Biochemist: The target is a NIPSNAP domain-containing protein from unclassified Chloroflexota, possibly just one domain of it: MRFIQEFGYTVKVGQEEAHQKWVIENDQALRDAAPPGSKYLGTFTVVYSSEKNAGGYKFLMEMDSYGAMDAGAAAMKDPNNPWQKLLLESSKFIDTSWSVPWSNGLLKDAVDASIWDPKT

The starting binder is this nanobody, numbered sequentially along its chain: DVQLVESGGGLVQAGGSLRLSCAASGFDFGDWPMYWGRQAPGKGREWVSGISSNGKNAAYASSVKGRFTISRDNAKNTLYLQMNNLKPEDTALYYCVKLLTLIPLYGPHDEDFYYWGQGTQVTVSS

The two are predicted to dock like this:
């Protein structure tokens, strides 16, 4: 069962160029370090959104099951894990004033939707 | 190393007040949002309140809104929780919390990805 997780954020004022450089330099490392059952899809610039809290960027992950979060949890508990180090480095660019709140969404592939019948 | 040291807990009668403090070290405190969590006997940990890095924005669990006030002093690297009109159901071990990273990718395991202090006990008698 496939899931997409999206994390929407804005970058600290004055750090936009440094953030873009960091993403470019670390794109392959993020793809290589993604926990088992997960895939880093990329860090995307929001071009258009009608969502109030869309932010300027989306960090996207694909997971092959809801249980893939267990492997992600294990990676984040290990301070020597490259995934933890990369996520900590990326976090330094994220605006934390909450002037524009972060957004977090978990999407399930609709192809896997069960037949829903409240009467049967 | 990230260290979070809570204090200010104790025994208080219902309707009373306490102020919790958390001394933080090992990271740039002013760059991070901070949180309070609690764990009642025999229950899982629950979120209580959070505050933005500059202290201008705060959020509260519905069970404490209007009674609890989160604040911070970035010059002292200290997080606070003012707890008023305390109730027996507020009895818990209270934790100061820092996120490991700002990217919250791990839904049902989110509590496992926080730095937690040892906690300070709050006991509210009826």
């Amino acid at each position: 069962m496939r899931f997409i997780q999206e994390f929407g954020y804005t970058v600290k004022v004055g750090q936009e160029e440094a953030h873009q450089k960091w993403v470019i330099e670390n794109d392959q490392a993020l793809r290589d370090a993604a926990p088992p059952g997960s895939k880093y899809l990329g860090t995307f610039t929001v071009v258009y959104s009608s969502e109030k809290n869309a932010g300027g960027y989306k960090f996207l992950m694909e997971m092959d099951s809801y249980g893939a979060m267990d492997a992600g949890a294990a990676a984040m508990k290990d301070p020597n894990n490259p995934w933890q180090k990369l996520l900590l480095e990326s976090s330094k660019f994220i605006d934390t004033s909450w002037s524009v709140p972060w957004s977090n969404g978990l999407l399930k592939d609709a192809v896997d939707a069960s037949i829903w019948d409240p009467k049967t | 190393d990230v260290q979070l040291v809570e204090s200010g807990g104790g025994l208080v009668q219902a309707g009373g007040s306490l102020r919790l403090s958390c001394a933080a070290s090992g990271f740039d405190f002013g760059d991070w949002p901070m949180y309070w969590g609690r764990q009642a006997p025999g229950k899982g940990r629950e979120w209580v309140s959070g505050i933005s890095s500059n202290g201008k924005n705060a959020a509260y669990a519905s069970s404490v809104k209007g009674r609890f006030t989160i604040s911070r002093d970035n010059a002292k690297n200290t997080l606070y929780l003012q707890m008023n009109n305390l109730k027996p159901e507020d009895t818990a071990l209270y934790y100061c919390v820092k996120l490991l990273t700002l990217i919250p990718l791990y839904g049902p395991h989110d509590e496992d990805f926080y730095y937690w202090g040892q906690g300070t006990q709050v006991t509210v008698s009826s």

Structural biologist: Every structure here is computed, and every verdict on binding comes from scoring those predicted interfaces rather than from measurement.

Biochemist: The first trial is Gly107Tyr, in the binder's CDR3. What happens?

Structural biologist: It is predicted to bind about as tightly as the start. Gly107 only grazes the target's Met69, whereas tyrosine lays a ring against that helix residue. The added contact brings no clear benefit, so glycine stays.

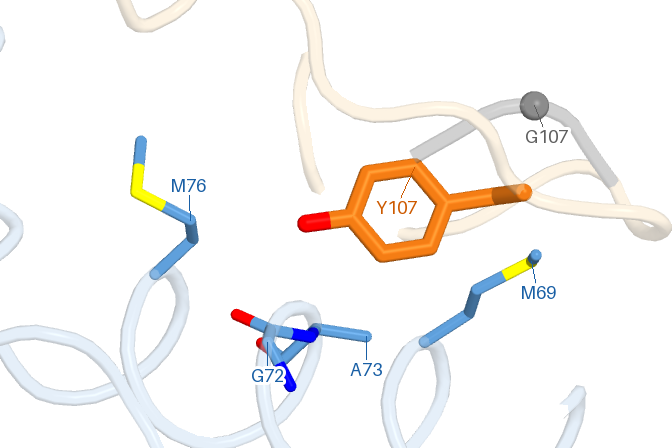
Gly107Tyr near target Met69, Gly72, Ala73 and Met76, with the old side chain gray, the new one orange and target residues blue. These views use one predicted model apiece and draw its polar contacts as dashes; the text goes by what most predictions agree on, which may be fewer bonds.

Biochemist: What about Ser53Arg + Leu105Phe, in CDR2 and CDR3?

Structural biologist: The pair underperforms badly in silico, and no reliable binding arrangement emerges. The binder's Ser53 makes hydrogen bonds to the target's Thr96 through both backbone and side chain, while its Leu105 lightly brushes target Gln5 and Trp83. Both replacements are bulkier and might crowd the interface, but their effects can't be separated.

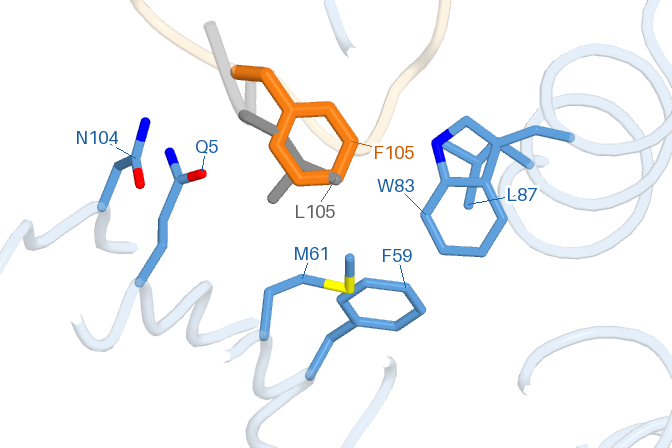
Leu105Phe with target Gln5, Phe59, Met61, Trp83, Leu87 and Asn104.

Biochemist: How does Ser52Asp, in CDR2, fare?

Structural biologist: It is inferior by the score. Serine hydrogen-bonds to the backbone of target Ser97 and rests against Ser97 and Trp98. Aspartate bonds to the Trp98 backbone instead, and the binder's Ser53, Asn54 and Pro33 each lose a contact with this target loop. New CDR3 contacts with target Lys77 don't compensate. I infer that the small, neutral serine seats CDR2 better.

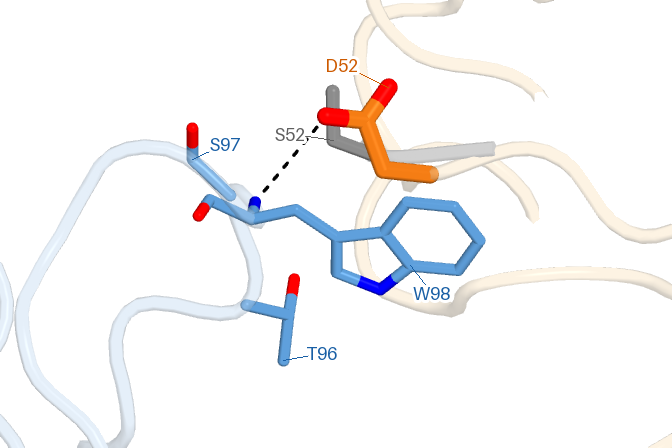
Ser52Asp beside target Thr96, Ser97 and Trp98.

Biochemist: And Tyr35Gln, in CDR1?

Structural biologist: Binding is predicted to be weaker. The tyrosine lies against the target's Trp98, while glutamine makes no lasting contact with the target. The binder's Pro33 and Leu102 also lose touch with target Trp102, which suggests that the aromatic ring helps organize a cluster around both tryptophans.

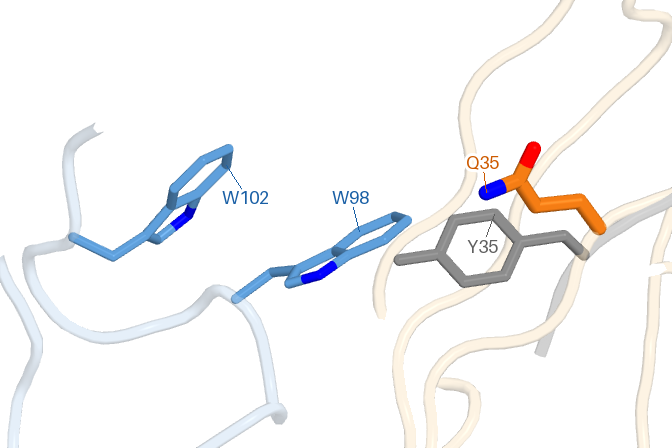
Tyr35Gln with target Trp98 and Trp102.

Biochemist: Next is Trp32Leu + Ser53Leu, in CDR1 and CDR2.

Structural biologist: That is far inferior by the score, and the model can't place the binder with confidence. Trp32 normally covers the target's Leu88, and leucine offers less surface. At binder position 53, leucine has no hydroxyl for bonding to target Thr96. Either change could be responsible.

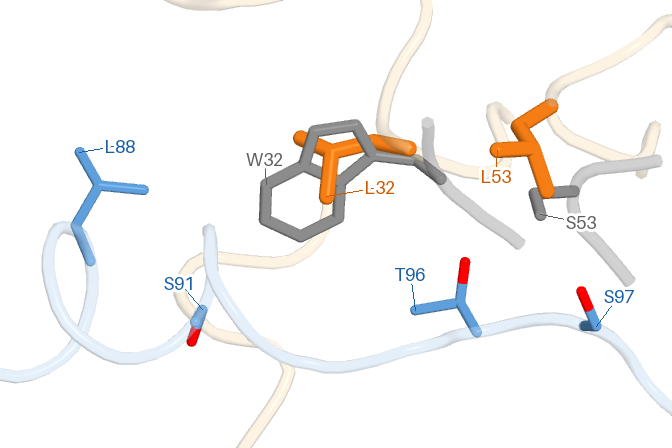
Trp32Leu + Ser53Leu near target Leu88, Ser91, Thr96 and Ser97.

Biochemist: What does Thr101Gly do in CDR3?

Structural biologist: It performs about the same in silico. Threonine leans on the target's Met76; glycine only skims Met76, Leu88 and Ser91. Meanwhile, close contact with target Lys77 passes from the binder's Asp112 to its Leu100. The threonine side chain seems to contribute little, and the starting design remains the best so far.

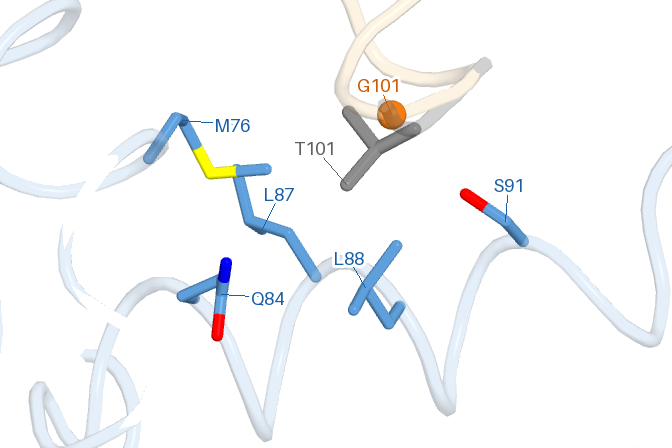
Thr101Gly among target Met76, Gln84, Leu87, Leu88 and Ser91.

Biochemist: Back in CDR1, what about Pro33Ala?

Structural biologist: It is predicted to bind much more weakly, with no trustworthy model of the complex. The proline nestles against the target's Thr96, Trp98 and Trp102. Proline rings fit well against aromatic faces and also restrain the backbone, so alanine probably gives up both surface and loop shape.

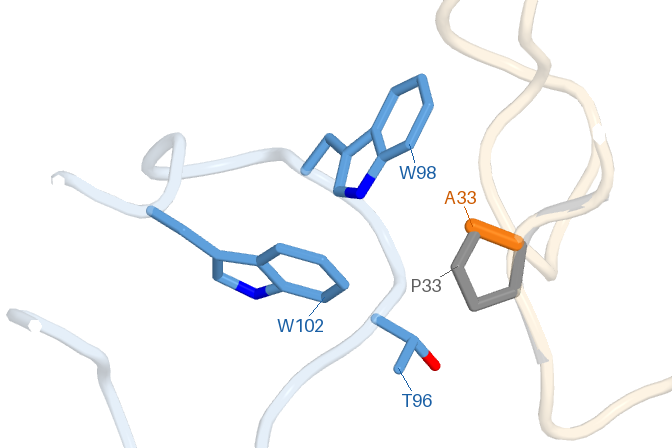
Pro33Ala, laid onto the earlier design's pose, with target Thr96, Trp98 and Trp102.

Biochemist: Then comes Tyr106Met, in CDR3.

Structural biologist: The score is essentially unchanged. Tyrosine and methionine both lie against the target's Met69, so a flexible nonpolar chain apparently serves as well as a ring. With nothing gained, tyrosine stays.

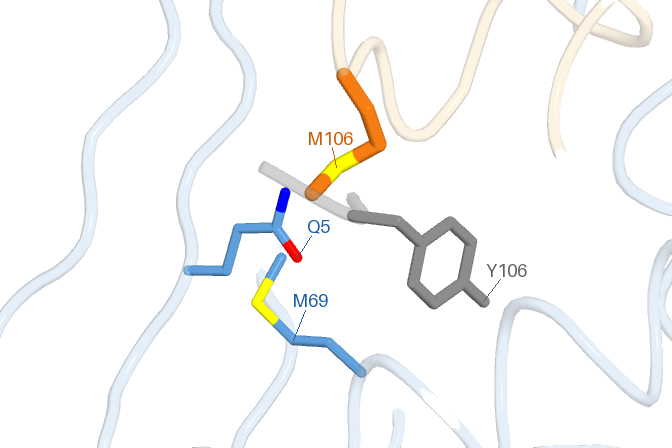
Tyr106Met near target Gln5 and Met69, with the old binder laid onto the new pose.

Biochemist: How about Ser53Glu by itself?

Structural biologist: It underperforms by a wide margin in silico and yields no dependable binding geometry. The close hydrogen bonding between serine and target Thr96 may leave little room for a long side chain, and the target's nearby Asp95 could repel a negative charge. A change here alone can upset the prediction, so position 53 could account for both earlier pairs, though that doesn't clear their other changes.

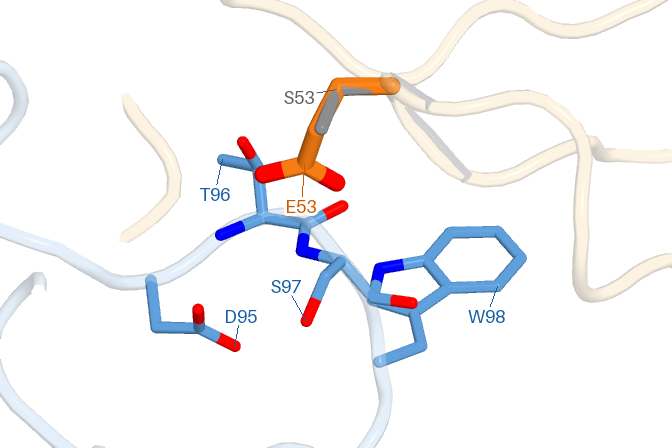
Ser53Glu, laid onto the earlier design's pose, beside target Asp95, Thr96, Ser97 and Trp98.

Biochemist: What happens with Thr101Val?

Structural biologist: This one is predicted to bind more tightly. Valine keeps threonine's contact with target Met76 and adds Leu87 and Leu88. The two side chains have nearly the same shape, but valine has a methyl in place of the hydroxyl, which plausibly suits this greasy helical patch. That fits the glycine result too: removing threonine costs little, while a fully nonpolar side chain helps. This becomes the best design so far.

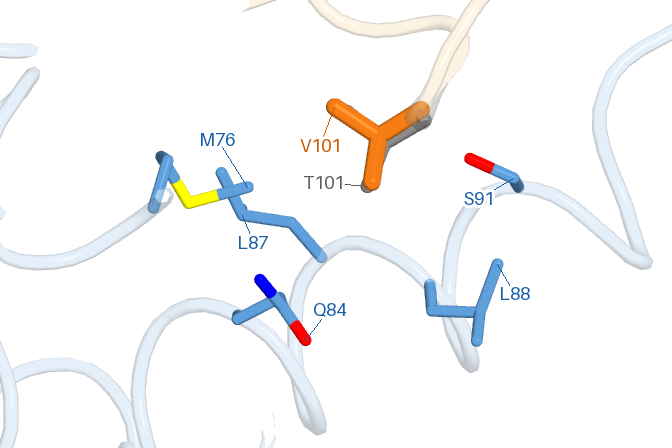
Thr101Val among target Met76, Gln84, Leu87, Leu88 and Ser91.

Biochemist: With Val101 carried forward, what does Pro33Asn + Ser52Ile give?

Structural biologist: Much weaker predicted binding than the best design so far, and no convincing docked structure. Asparagine puts a polar amide where proline meets the target's Trp98 and Trp102, and isoleucine lacks serine's hydroxyl for bonding to the target's Ser97 backbone. Both positions have proved sensitive singly, so I can't assign the loss to one.

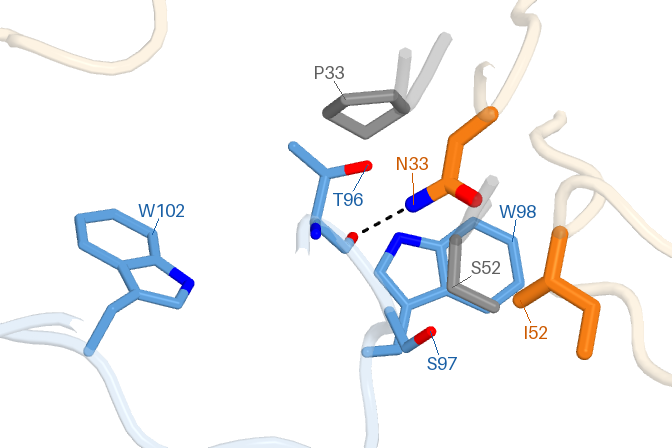
Pro33Asn + Ser52Ile with target Thr96, Ser97, Trp98 and Trp102.

Biochemist: And Asp31Gly, in CDR1?

Structural biologist: It is inferior by the score. In the Val101 design, the binder's Asp31 forms a salt bridge with target Lys12 and a hydrogen bond from its own backbone to target Thr96. Glycine keeps the backbone bond but loses the charge pair. That is the likely cost, although added loop flexibility could contribute.

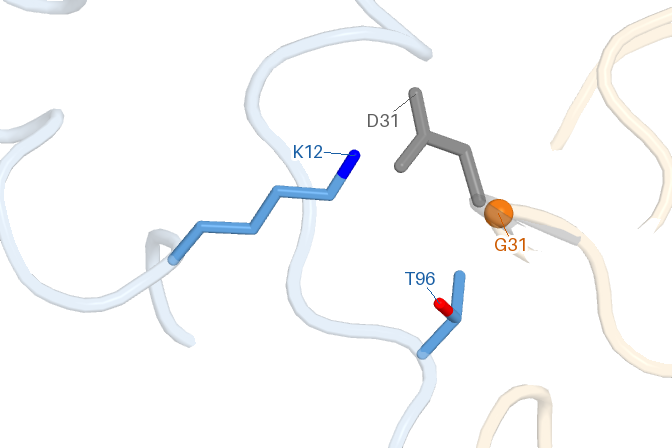
Asp31Gly with target Lys12 and Thr96.

Biochemist: What about Leu100Phe, in CDR3?

Structural biologist: It underperforms the best design so far in silico. Leucine touches the target's Met76, and phenylalanine reaches both Met76 and Gln84. The binder's Pro108 and Phe113 also pick up target Tyr66 and Lys77, respectively. These contacts don't explain the decline; touching more of the target doesn't guarantee a better fit.

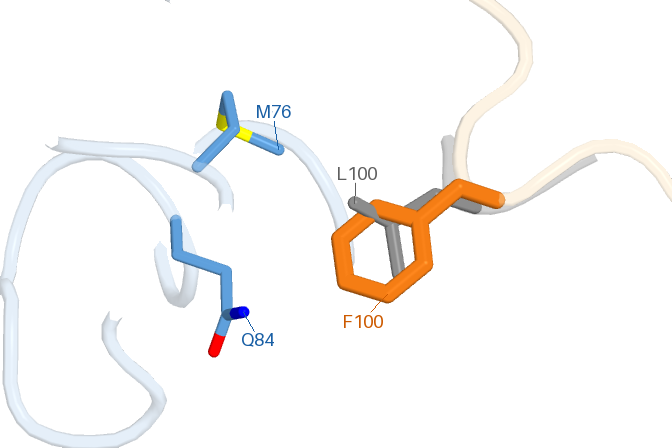
Leu100Phe beside target Met76 and Gln84.

Biochemist: Now Leu100Lys + Leu105Met, both in CDR3?

Structural biologist: Together they are superior by the score. Lys100 replaces a nonpolar contact with target Met76 by a hydrogen bond to its backbone. Leu105, which also lies against Met76 in the Val101 design, gives way to a methionine touching target Trp83 and Leu87. The binder's Asp112 loses its salt bridge to target Lys77 but gains contact with Ala73.

Both new side chains are unbranched and flexible, which may let lysine reach a backbone oxygen and methionine settle among hydrophobic residues. Neither is tested alone, so the credit belongs to the pair, and both join Val101 in the best design so far.

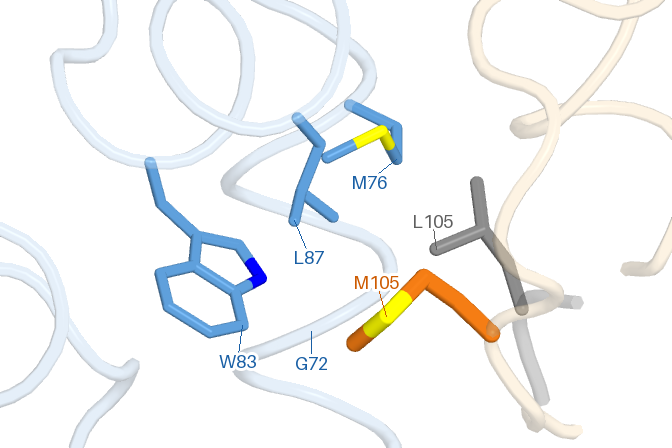
Leu105Met with target Gly72, Met76, Trp83 and Leu87.

Biochemist: On that background, how does Pro33Thr + Tyr35Asp do?

Structural biologist: It is predicted to bind far more weakly, and its placement on the target is uncertain. The pair removes two binder rings that meet target Trp98, with the proline also touching Thr96 and Trp102. Polar and charged replacements probably suit that aromatic surface poorly, in line with the single changes at these positions.

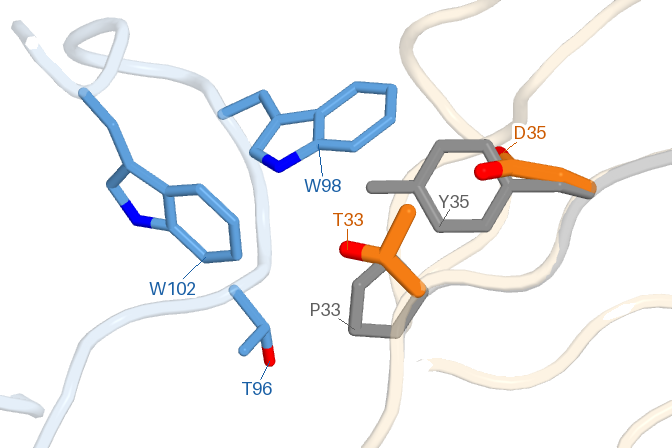
Pro33Thr + Tyr35Asp, laid onto the earlier design's pose, near target Thr96, Trp98 and Trp102.

Biochemist: And Ser53His?

Structural biologist: It underperforms in silico, though less severely than the other variants at this position. Histidine still hydrogen-bonds to target Thr96 and reaches Lys12 and Asp95. Despite some gains elsewhere, three binder neighbors lose contacts: Asp31 its backbone bond to Thr96, Pro33 its contact with Trp98, and Ser52 its bond to the Ser97 backbone. The ring seems to fit only by disturbing its surroundings. Every replacement tried here is larger than serine, so size may be the shared problem.

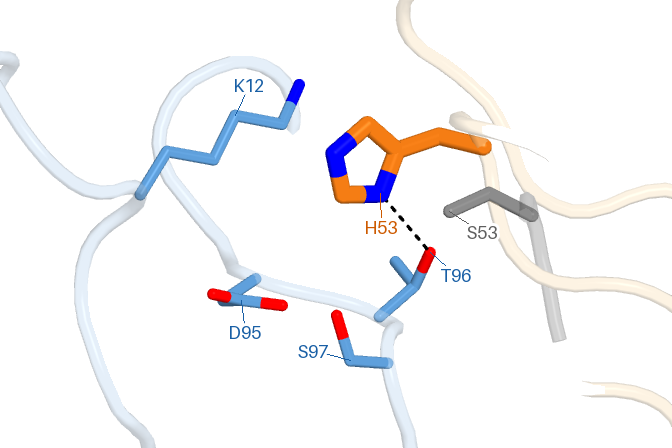
Ser53His with target Lys12, Asp95, Thr96 and Ser97.

Biochemist: Which design is best overall?

Structural biologist: The one carrying Leu100Lys + Thr101Val + Leu105Met. It has a confidently modelled interface and is predicted to bind far more tightly than the start.

Its sequence is: DVQLVESGGGLVQAGGSLRLSCAASGFDFGDWPMYWGRQAPGKGREWVSGISSNGKNAAYASSVKGRFTISRDNAKNTLYLQMNNLKPEDTALYYCVKLKVLIPMYGPHDEDFYYWGQGTQVTVSS

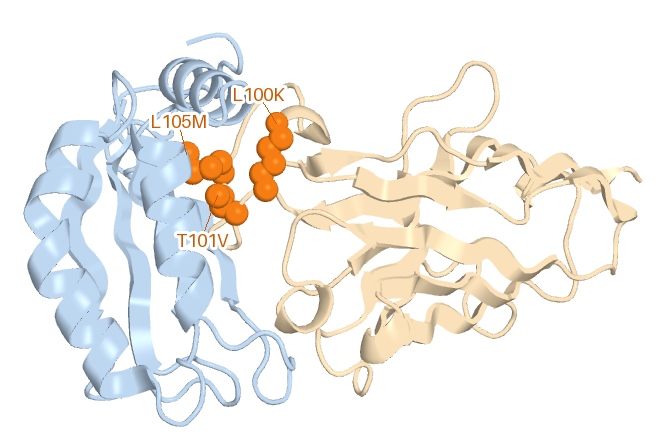
The whole final complex, with the target pale blue, the binder pale orange and side chains that differ from the start as orange spheres.

Biochemist: So what does this target want from a binder?

Structural biologist: The predictions favor a close fit to the target loop containing Thr96, Ser97, Trp98 and Trp102. On the binder, that means proline at 33 and an aromatic ring at 35 against the tryptophan surface, small hydrogen-bonding serines at 52 and 53, and aspartate at 31 to pair with target Lys12.

Against the target's helices, they favor a compact nonpolar valine at binder position 101, meeting Leu87 and Leu88. As a pair, they also favor Lys100 bonding to the target's Met76 backbone and Met105 against its Trp83 and Leu87. The binder's Leu102, Ile103 and Pro104 contact target residues including Ile94, Phe7 and Gln5, and its Trp32 covers Leu88, but none of these four is tested individually. Binder positions 106 and 107 tolerate the changes tried.

The predictions argue against enlarging the binder's Ser52 or Ser53, replacing Pro33, making position 35 polar and nonaromatic, removing the charge at 31, or putting phenylalanine at 100.